# Designing an antibody Fv against a TRASH domain-containing protein

The target is a TRASH domain-containing protein from Verrucomicrobiota.

Target sequence: MKNTLLIIAIALLLGCNSTNLTNAKAYPLKTCIVSDNDLNSMGKPVVIMHEGQQIKFCCKPCIKKFKKDPAKYLVKLEE

Starting Fv, numbered sequentially along each chain: VH: QVQLVQSGAEVKKPGASVKVSCKASGYYFTVYYMHWVRQAPGQGLEWMGYINGDDGDTEYNQKFKDRVTMTRDTSTSTVYMELSSLRSEDTAVYYCARRSLREGGLAYWGQGTLVTVSS VL: DVVMTQSPLSLPVTLGQPASISCRSSQSLDDYDGDSRLHWFQQRPGQSPRRLIYKVSNRASGVPDRFSGSGSGTDFTLKISRVEAEDVGVYYCSQDMFYPVTFGGGTKVEIK

Predicted structure:
């Protein structure tokens, strides 16, 4: 996407870049943030950016659950 | 500290059911799975399944899926495993266990619950 | 299902001598990060299993450095450099990458 989407523009104002993973904090878990399933259990993990943090999922349906309540799942990163 | 405390030993007759509890503390109960593993006397470890503390979603080892039911109570941070139609070969120690998400593997184990099935 | 095969099943060892336990998985346990998702458990008589080694070679908290693990893909080894009396018990390898979670059949370590 050559011109930034409205979402990307909002993320830049908040210091978040959802399309550039080179500036993100690495994801520290071996499991999906939502499901506790191993990231390799369903093929290649899906990766997104959330507020400067890489977040990984075992499958795409978990992304919807995460986005509804990120704080619920982010407590796992504090272990 | 993560702690998993299980209910006491049970003696059952064939055909009965048993319900073992596992009370969790020291972590956010609703965002983790709880696993169940059993061990018959002198035998190895056998995974029975998991329950999601959040929504109660389960996955069972196919060996047990017609006889096992896992539930949880978020208000008491407790999971339950019920095994029905008991047979003598169900005599075992039943463990609850939680995975370590950073390190991998079942890092936290309950003390075990001996279930004896005898006529 | 991923089958985990351990050898030997019984390992009598002289106190102070090394012990070695083999584990093979029926499919690769390598992940995309270059780790292998193989763990070792120790079960002392009458106790719950204790995670000893995670991800092949990492000692869990409180595990003595005489325990070491190695391997990748489908072939893994647990070593005890100098067996002590408290090392008596059964050792299991396990994978939790795929469901069902599976364990090796166990290796009983005992002092002869």

All structures and binding outcomes here are computed predictions, not measurements.

## Candidate 1

Q: What does light-chain D96S, in CDR-L3, do to the starting design?

A: Predicted binding is improved. The aspartate sits near target D38, whereas serine only grazes that residue, so the edit probably relieves repulsion between negative charges. Light-chain D33 loses its salt bridge to target K30, but the candidate still becomes the best design so far.

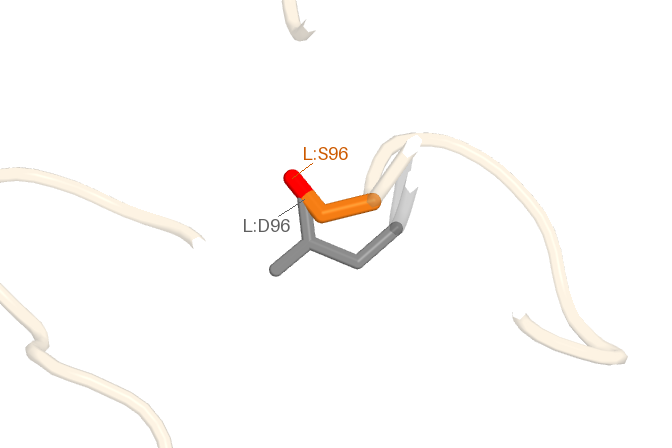
Light-chain D96S has no target residue close enough to draw; close-ups show old side chains in gray, new ones in orange and target residues in blue. The close-ups each come from a single predicted structure, whose polar contacts are dashed; the discussion ignores those that don't recur across predictions.

## Candidate 2

Q: How does heavy-chain D54N/R102Y compare with the best design so far?

A: It ranks far worse and is dropped. In CDR-H2, D54 forms a salt bridge with target K72. In CDR-H3, R102 lies against target P28 and hydrogen-bonds to the backbone of L77 and E79. Both charges disappear, and with no reliable pose for the variant, either edit could be responsible.

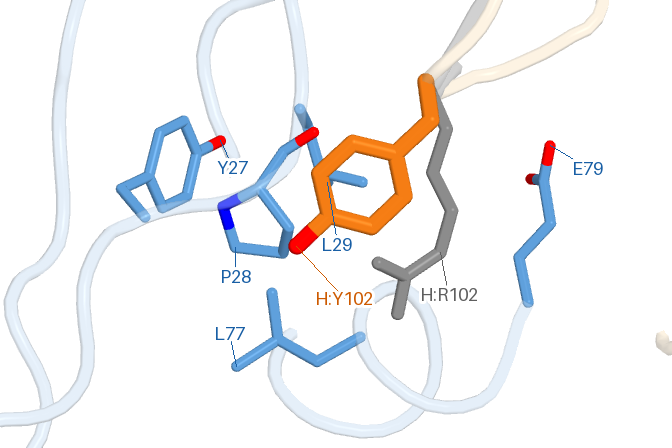
Heavy-chain R102Y, laid onto the earlier pose, with target Y27, P28, L29, L77 and E79.

## Candidate 3

Q: What follows from heavy-chain D54M with light-chain D33E?

A: Predicted binding is sharply reduced, and neither edit is kept. The pose is uncertain. Methionine cannot pair with target K72, while D33, in CDR-L1, has no stable contact to lose. That makes D54M the likelier cause, though it is not tested alone.

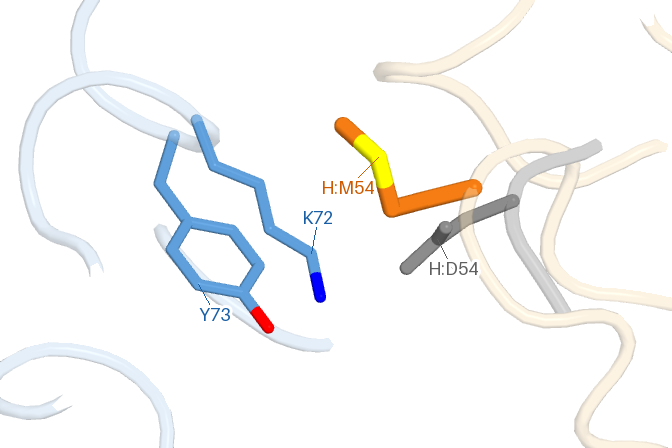
Heavy-chain D54M with target K72 and Y73.

## Candidate 4

Q: How does light-chain D31N/Y32Q fare in CDR-L1?

A: The pair is inferior by the score and is set aside. D31 rests against target N40, and Y32 covers the target loop at N40, G43 and K44. Losing the charge or the broad ring may loosen this patch, but the new pose is too uncertain to tell.

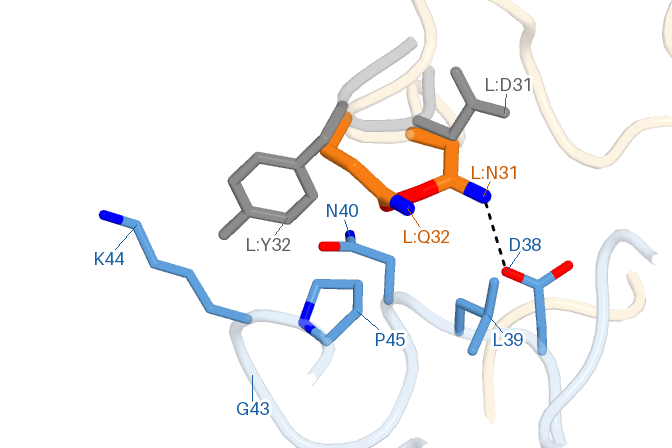
Light-chain D31N/Y32Q with target D38, L39, N40, G43, K44 and P45.

## Candidate 5

Q: What is the effect of heavy-chain Y32V, in CDR-H1?

A: It is computed to be unfavorable, so tyrosine stays. The tyrosine leans on target K76 and hydrogen-bonds to E79. Valine makes no lasting contact, presumably because it lacks both the reach and the hydroxyl.

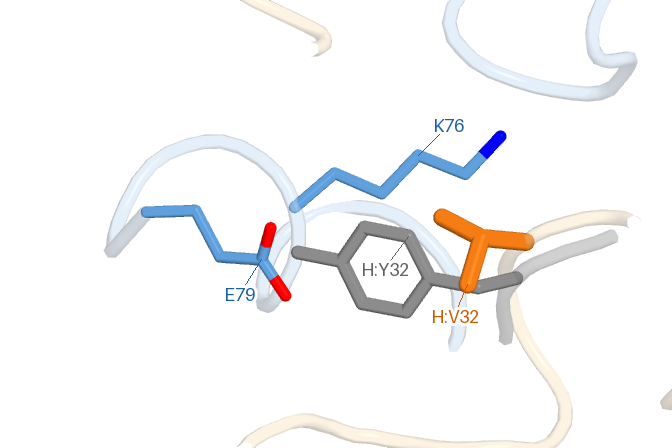
Heavy-chain Y32V with target K76 and E79.

## Candidate 6

Q: What does heavy-chain L101Q do in CDR-H3?

A: It ranks better and joins D96S in the best design so far. Leucine packs against target L29, K76 and E79. Glutamine gives up the K76 and E79 contacts but keeps L29 and the backbone hydrogen bond with K30, while adding hydrogen bonds to target T31 and D36. An amide appears to suit this partly polar site better than a hydrocarbon.

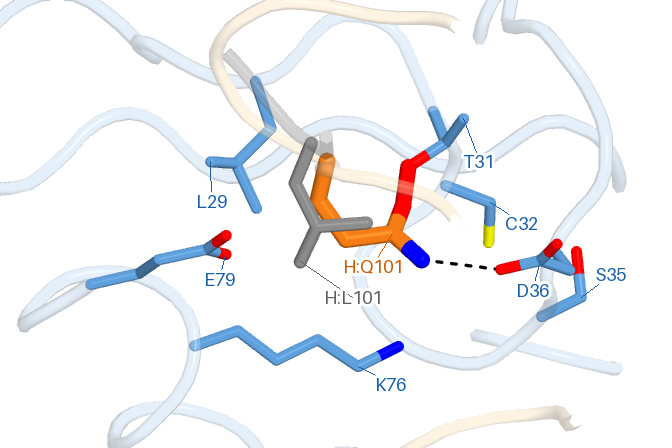
Heavy-chain L101Q with target L29, T31, C32, S35, D36, K76 and E79.

## Candidate 7

Q: How does light-chain R37I, in CDR-L1, compare?

A: Predicted binding is essentially unchanged, and the edit is not adopted here. Arginine touches target K30 and forms a salt bridge with D38, whereas isoleucine packs against D38 and S41. New backbone hydrogen bonds, from light-chain Y32 to target N40 and heavy-chain V31 to target K76, may offset the lost charge pairing.

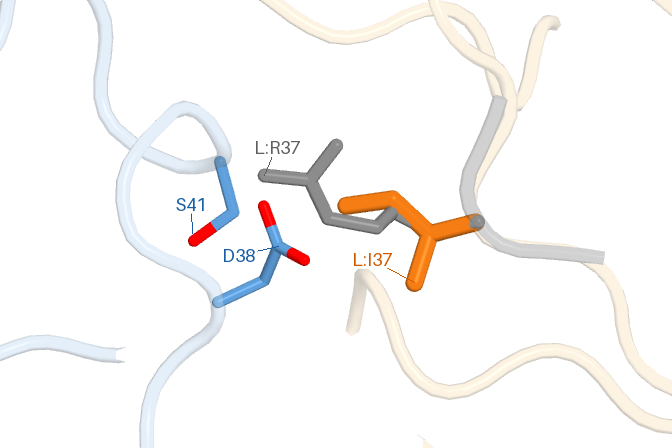
Light-chain R37I with target D38 and S41, the old binder laid onto the new pose.

## Candidate 8

Q: What happens with heavy-chain Y50F and light-chain D33N?

A: The candidate is far inferior by the score and is discarded. Y50, in CDR-H2, only brushes target N37, and phenylalanine loses that touch. Light-chain N33 gains packing against target N40, while light-chain D35 loses its salt bridge to target K30. These modest shifts do not readily explain so large a drop.

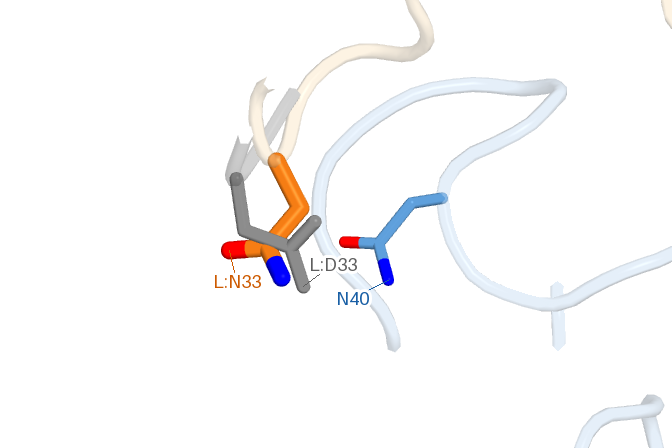
Light-chain D33N with target N40, the old binder laid onto the new pose.

## Candidate 9

Q: What comes of light-chain M97L/Y99G, in CDR-L3?

A: Predicted binding is reduced, so both edits are left behind. Leucine preserves methionine's packing against target D38 and N40. Glycine gives up the tyrosine's hydrogen bonds to target D36 and its packing on D36 and N37. The contacts point toward Y99G, without isolating it.

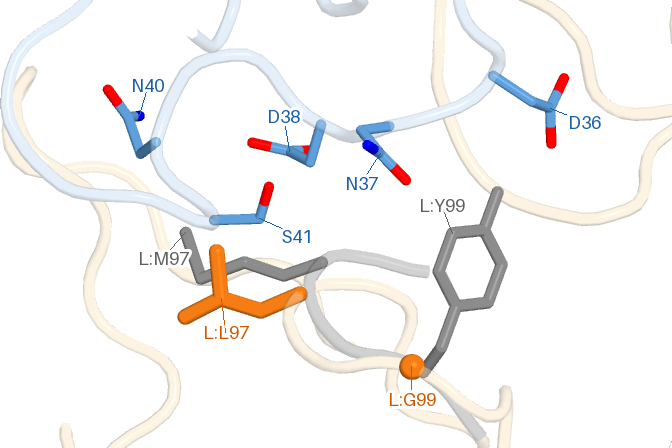
Light-chain M97L/Y99G with target D36, N37, D38, N40 and S41.

## Candidate 10

Q: How does light-chain M97E fare?

A: It ranks much worse, and methionine remains. Glutamate loses the packing against target D38 and N40, plausibly because D38 repels it. Heavy-chain H35 and R99 also lose their polar links to target D36, suggesting that the disturbance spreads.

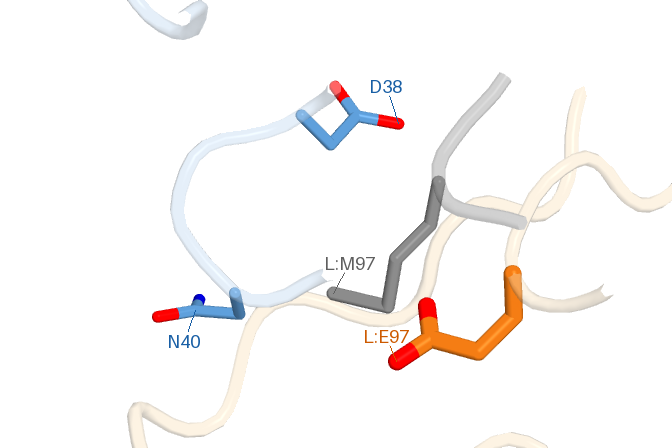
Light-chain M97E with target D38 and N40.

## Candidate 11

Q: What does heavy-chain Y28T do together with light-chain R37I?

A: The combination is superior by the score and becomes the best design so far. In CDR-H1, threonine keeps the tyrosine's contact with target V75 and adds backbone and side-chain hydrogen bonds to E79, although heavy-chain R98 loses its salt bridge there. Light-chain I37 again packs against target D38 and S41. Since R37I alone makes little difference on the same background, Y28T probably supplies the gain.

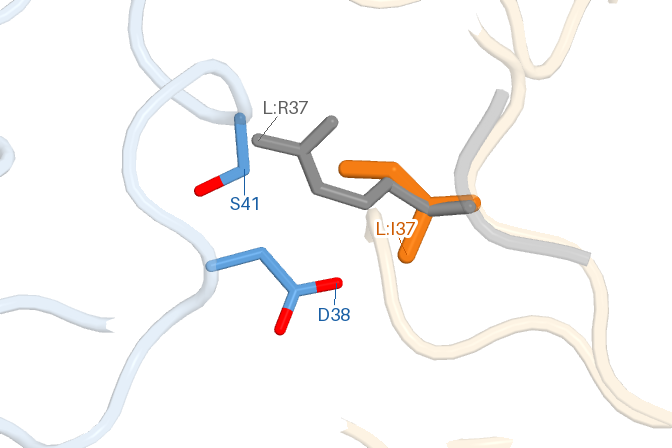
Light-chain R37I with target D38 and S41, the old binder laid onto the new pose.

## Candidate 12

Q: What does light-chain M97E do on this updated background?

A: It is computed to be unfavorable and is not kept. Methionine and glutamate both touch target S41 here, so the contacts alone give no explanation. A negative charge near target D38 remains a plausible cost.

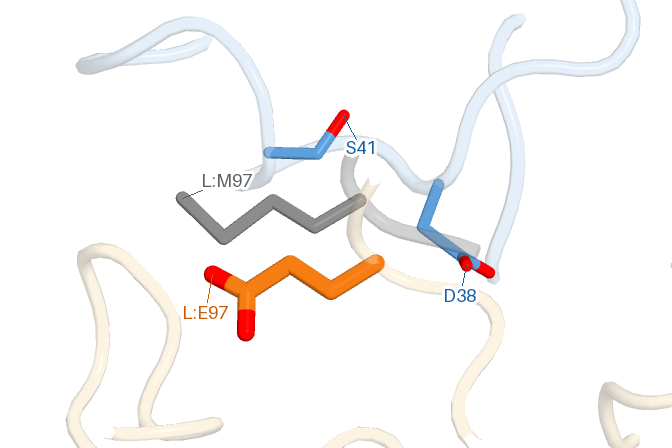
Light-chain M97E with target D38 and S41.

## Candidate 13

Q: How does light-chain D31L compare?

A: It ranks worse, leaving aspartate in place. Leucine keeps the contact with target N40 and reaches S41, but light-chain I37 loses its own contact with S41. This polar target loop may offer little reward for another hydrophobic side chain.

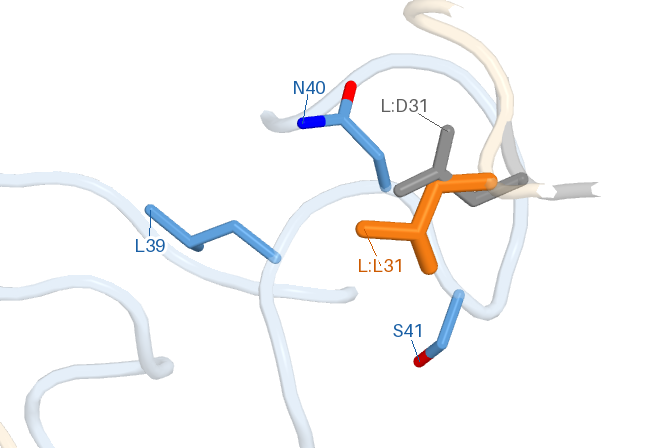
Light-chain D31L with target L39, N40 and S41.

## Candidate 14

Q: What follows from heavy-chain R102Q with light-chain M97T?

A: Predicted binding is greatly reduced, and the pair is dropped. R102 packs against target L29 and hydrogen-bonds to the backbone of L77 and E79, while M97 touches target S41. The shorter, neutral glutamine may be unable to replace arginine, but without a dependable pose the two edits cannot be separated.

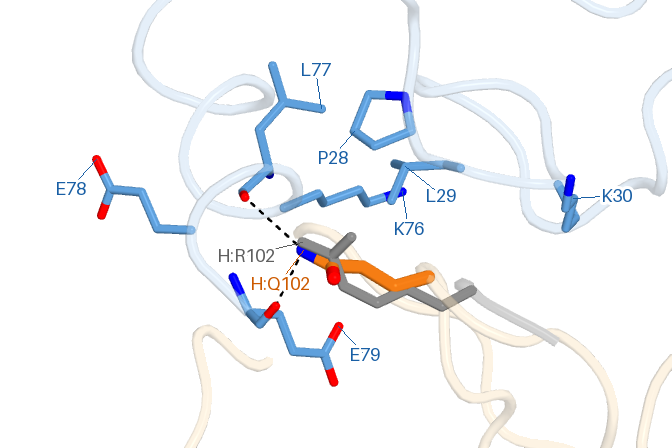
Heavy-chain R102Q with target P28, L29, K30, K76, L77, E78 and E79.

## Candidate 15

Q: How does heavy-chain R102Y fare with light-chain Y99S?

A: It ranks far worse and is not carried forward. The edits remove the arginine that engages the target backbone and the tyrosine that hydrogen-bonds to target N37. No trustworthy pose emerges. Every candidate replacing R102 shares this result, which implicates the arginine, although each carries a second edit.

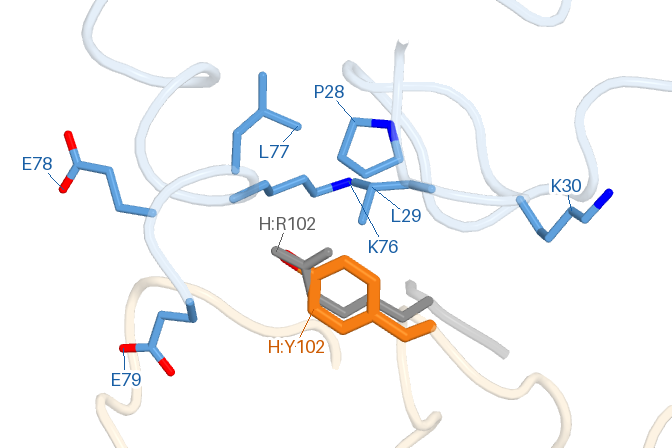
Heavy-chain R102Y with target P28, L29, K30, K76, L77, E78 and E79.

## Candidate 16

Q: What is the effect of heavy-chain V31A, in CDR-H1?

A: The edit is inferior by the score, so valine stays. Alanine retains the packing and backbone hydrogen bond with target K76 but no longer reaches K72. Heavy-chain D55 also loses its salt bridge to target K65. Valine's extra bulk probably helps seat the binder against the lysine side chains.

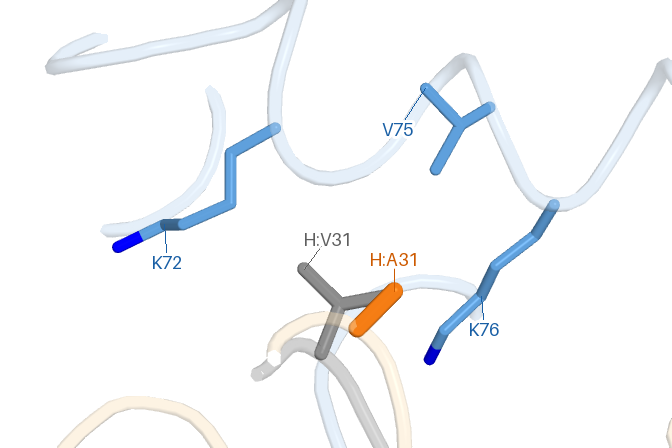
Heavy-chain V31A with target K72, V75 and K76.

## Candidate 17

Q: What happens with heavy-chain N52E and light-chain Y99N?

A: Predicted binding is improved, and both edits enter the best design so far. In CDR-H2, N52 scarcely reaches target K65, whereas glutamate forms salt bridges with K65 and K72. Light-chain N99 preserves the hydrogen bond to target N37, which heavy-chain Y50 now also engages. The added charge pairing is an appealing explanation, but neither edit is tested alone.

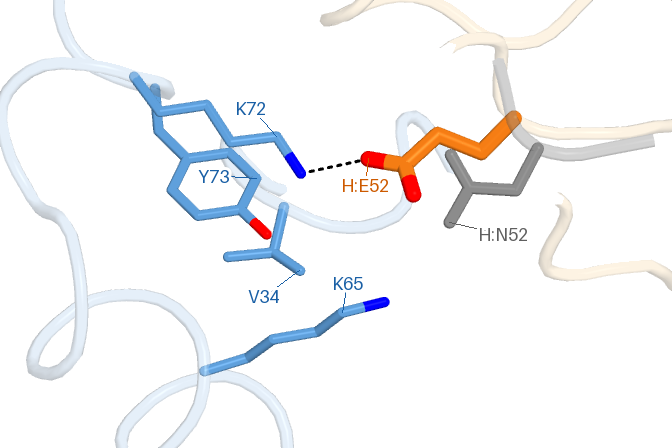
Heavy-chain N52E with target V34, K65, K72 and Y73.

## Candidate 18

Q: What does light-chain V101I do in CDR-L3?

A: Predicted binding is about the same, and the edit is not adopted. Neither side chain makes a persistent target contact, so an extra methylene has little to act on.

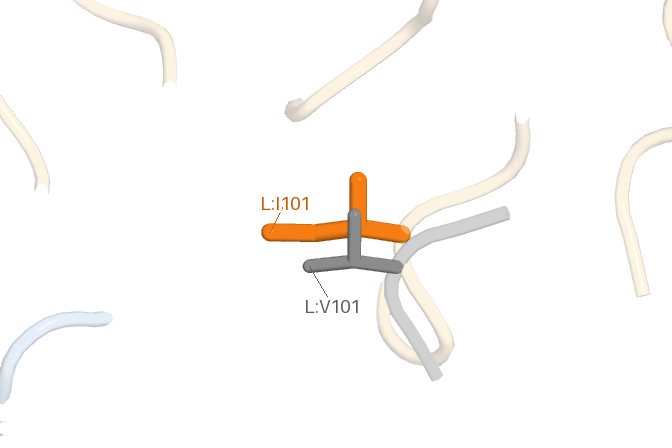
Light-chain V101I, with no target residue close enough to draw.

## The final design

Candidate 17 is the best overall, carrying heavy-chain Y28T/N52E/L101Q and light-chain R37I/D96S/Y99N. It ranks far better than the start by the score, and its modelled interface is confident.

Final sequence: VH: QVQLVQSGAEVKKPGASVKVSCKASGYTFTVYYMHWVRQAPGQGLEWMGYIEGDDGDTEYNQKFKDRVTMTRDTSTSTVYMELSSLRSEDTAVYYCARRSQREGGLAYWGQGTLVTVSS VL: DVVMTQSPLSLPVTLGQPASISCRSSQSLDDYDGDSILHWFQQRPGQSPRRLIYKVSNRASGVPDRFSGSGSGTDFTLKISRVEAEDVGVYYCSQSMFNPVTFGGGTKVEIK

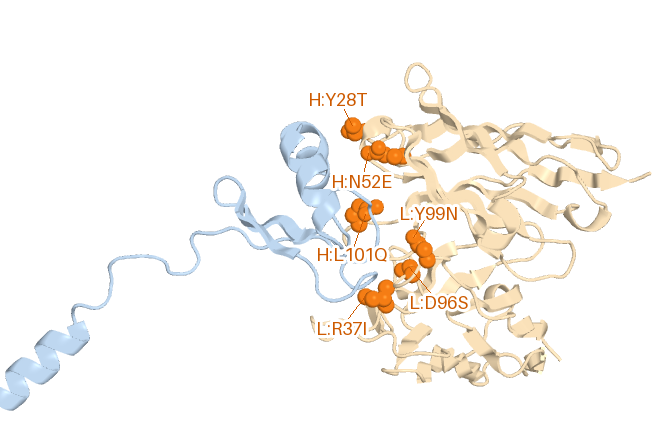
The final complex, with the target in pale blue, the binder in pale orange and side chains that differ from the start as orange spheres.

## What this target wants from a binder

The predictions favor acidic side chains facing target K65 and K72, supplied by heavy-chain E52, D54, D55 and D57. Target K30 likewise pairs with light-chain D31, D33 and D35 in the final model.

Around target V75 to E79, they favor packing combined with hydrogen bonds: a small hydroxyl at heavy-chain 28, valine's bulk at 31, tyrosine at 32 and, on evidence from paired edits, arginine at 102. Glutamine at heavy-chain 101 suits the polar groups around target T31 and D36.

Along target N37 to K44, the model has light-chain Y32 and M97 providing packing, and light-chain N99 and heavy-chain Y50 hydrogen-bonding to N37. The predictions disfavor acids at light-chain 96 and 97, near target D38, along with leucine at light-chain 31 and smaller side chains at heavy-chain 31 and 32.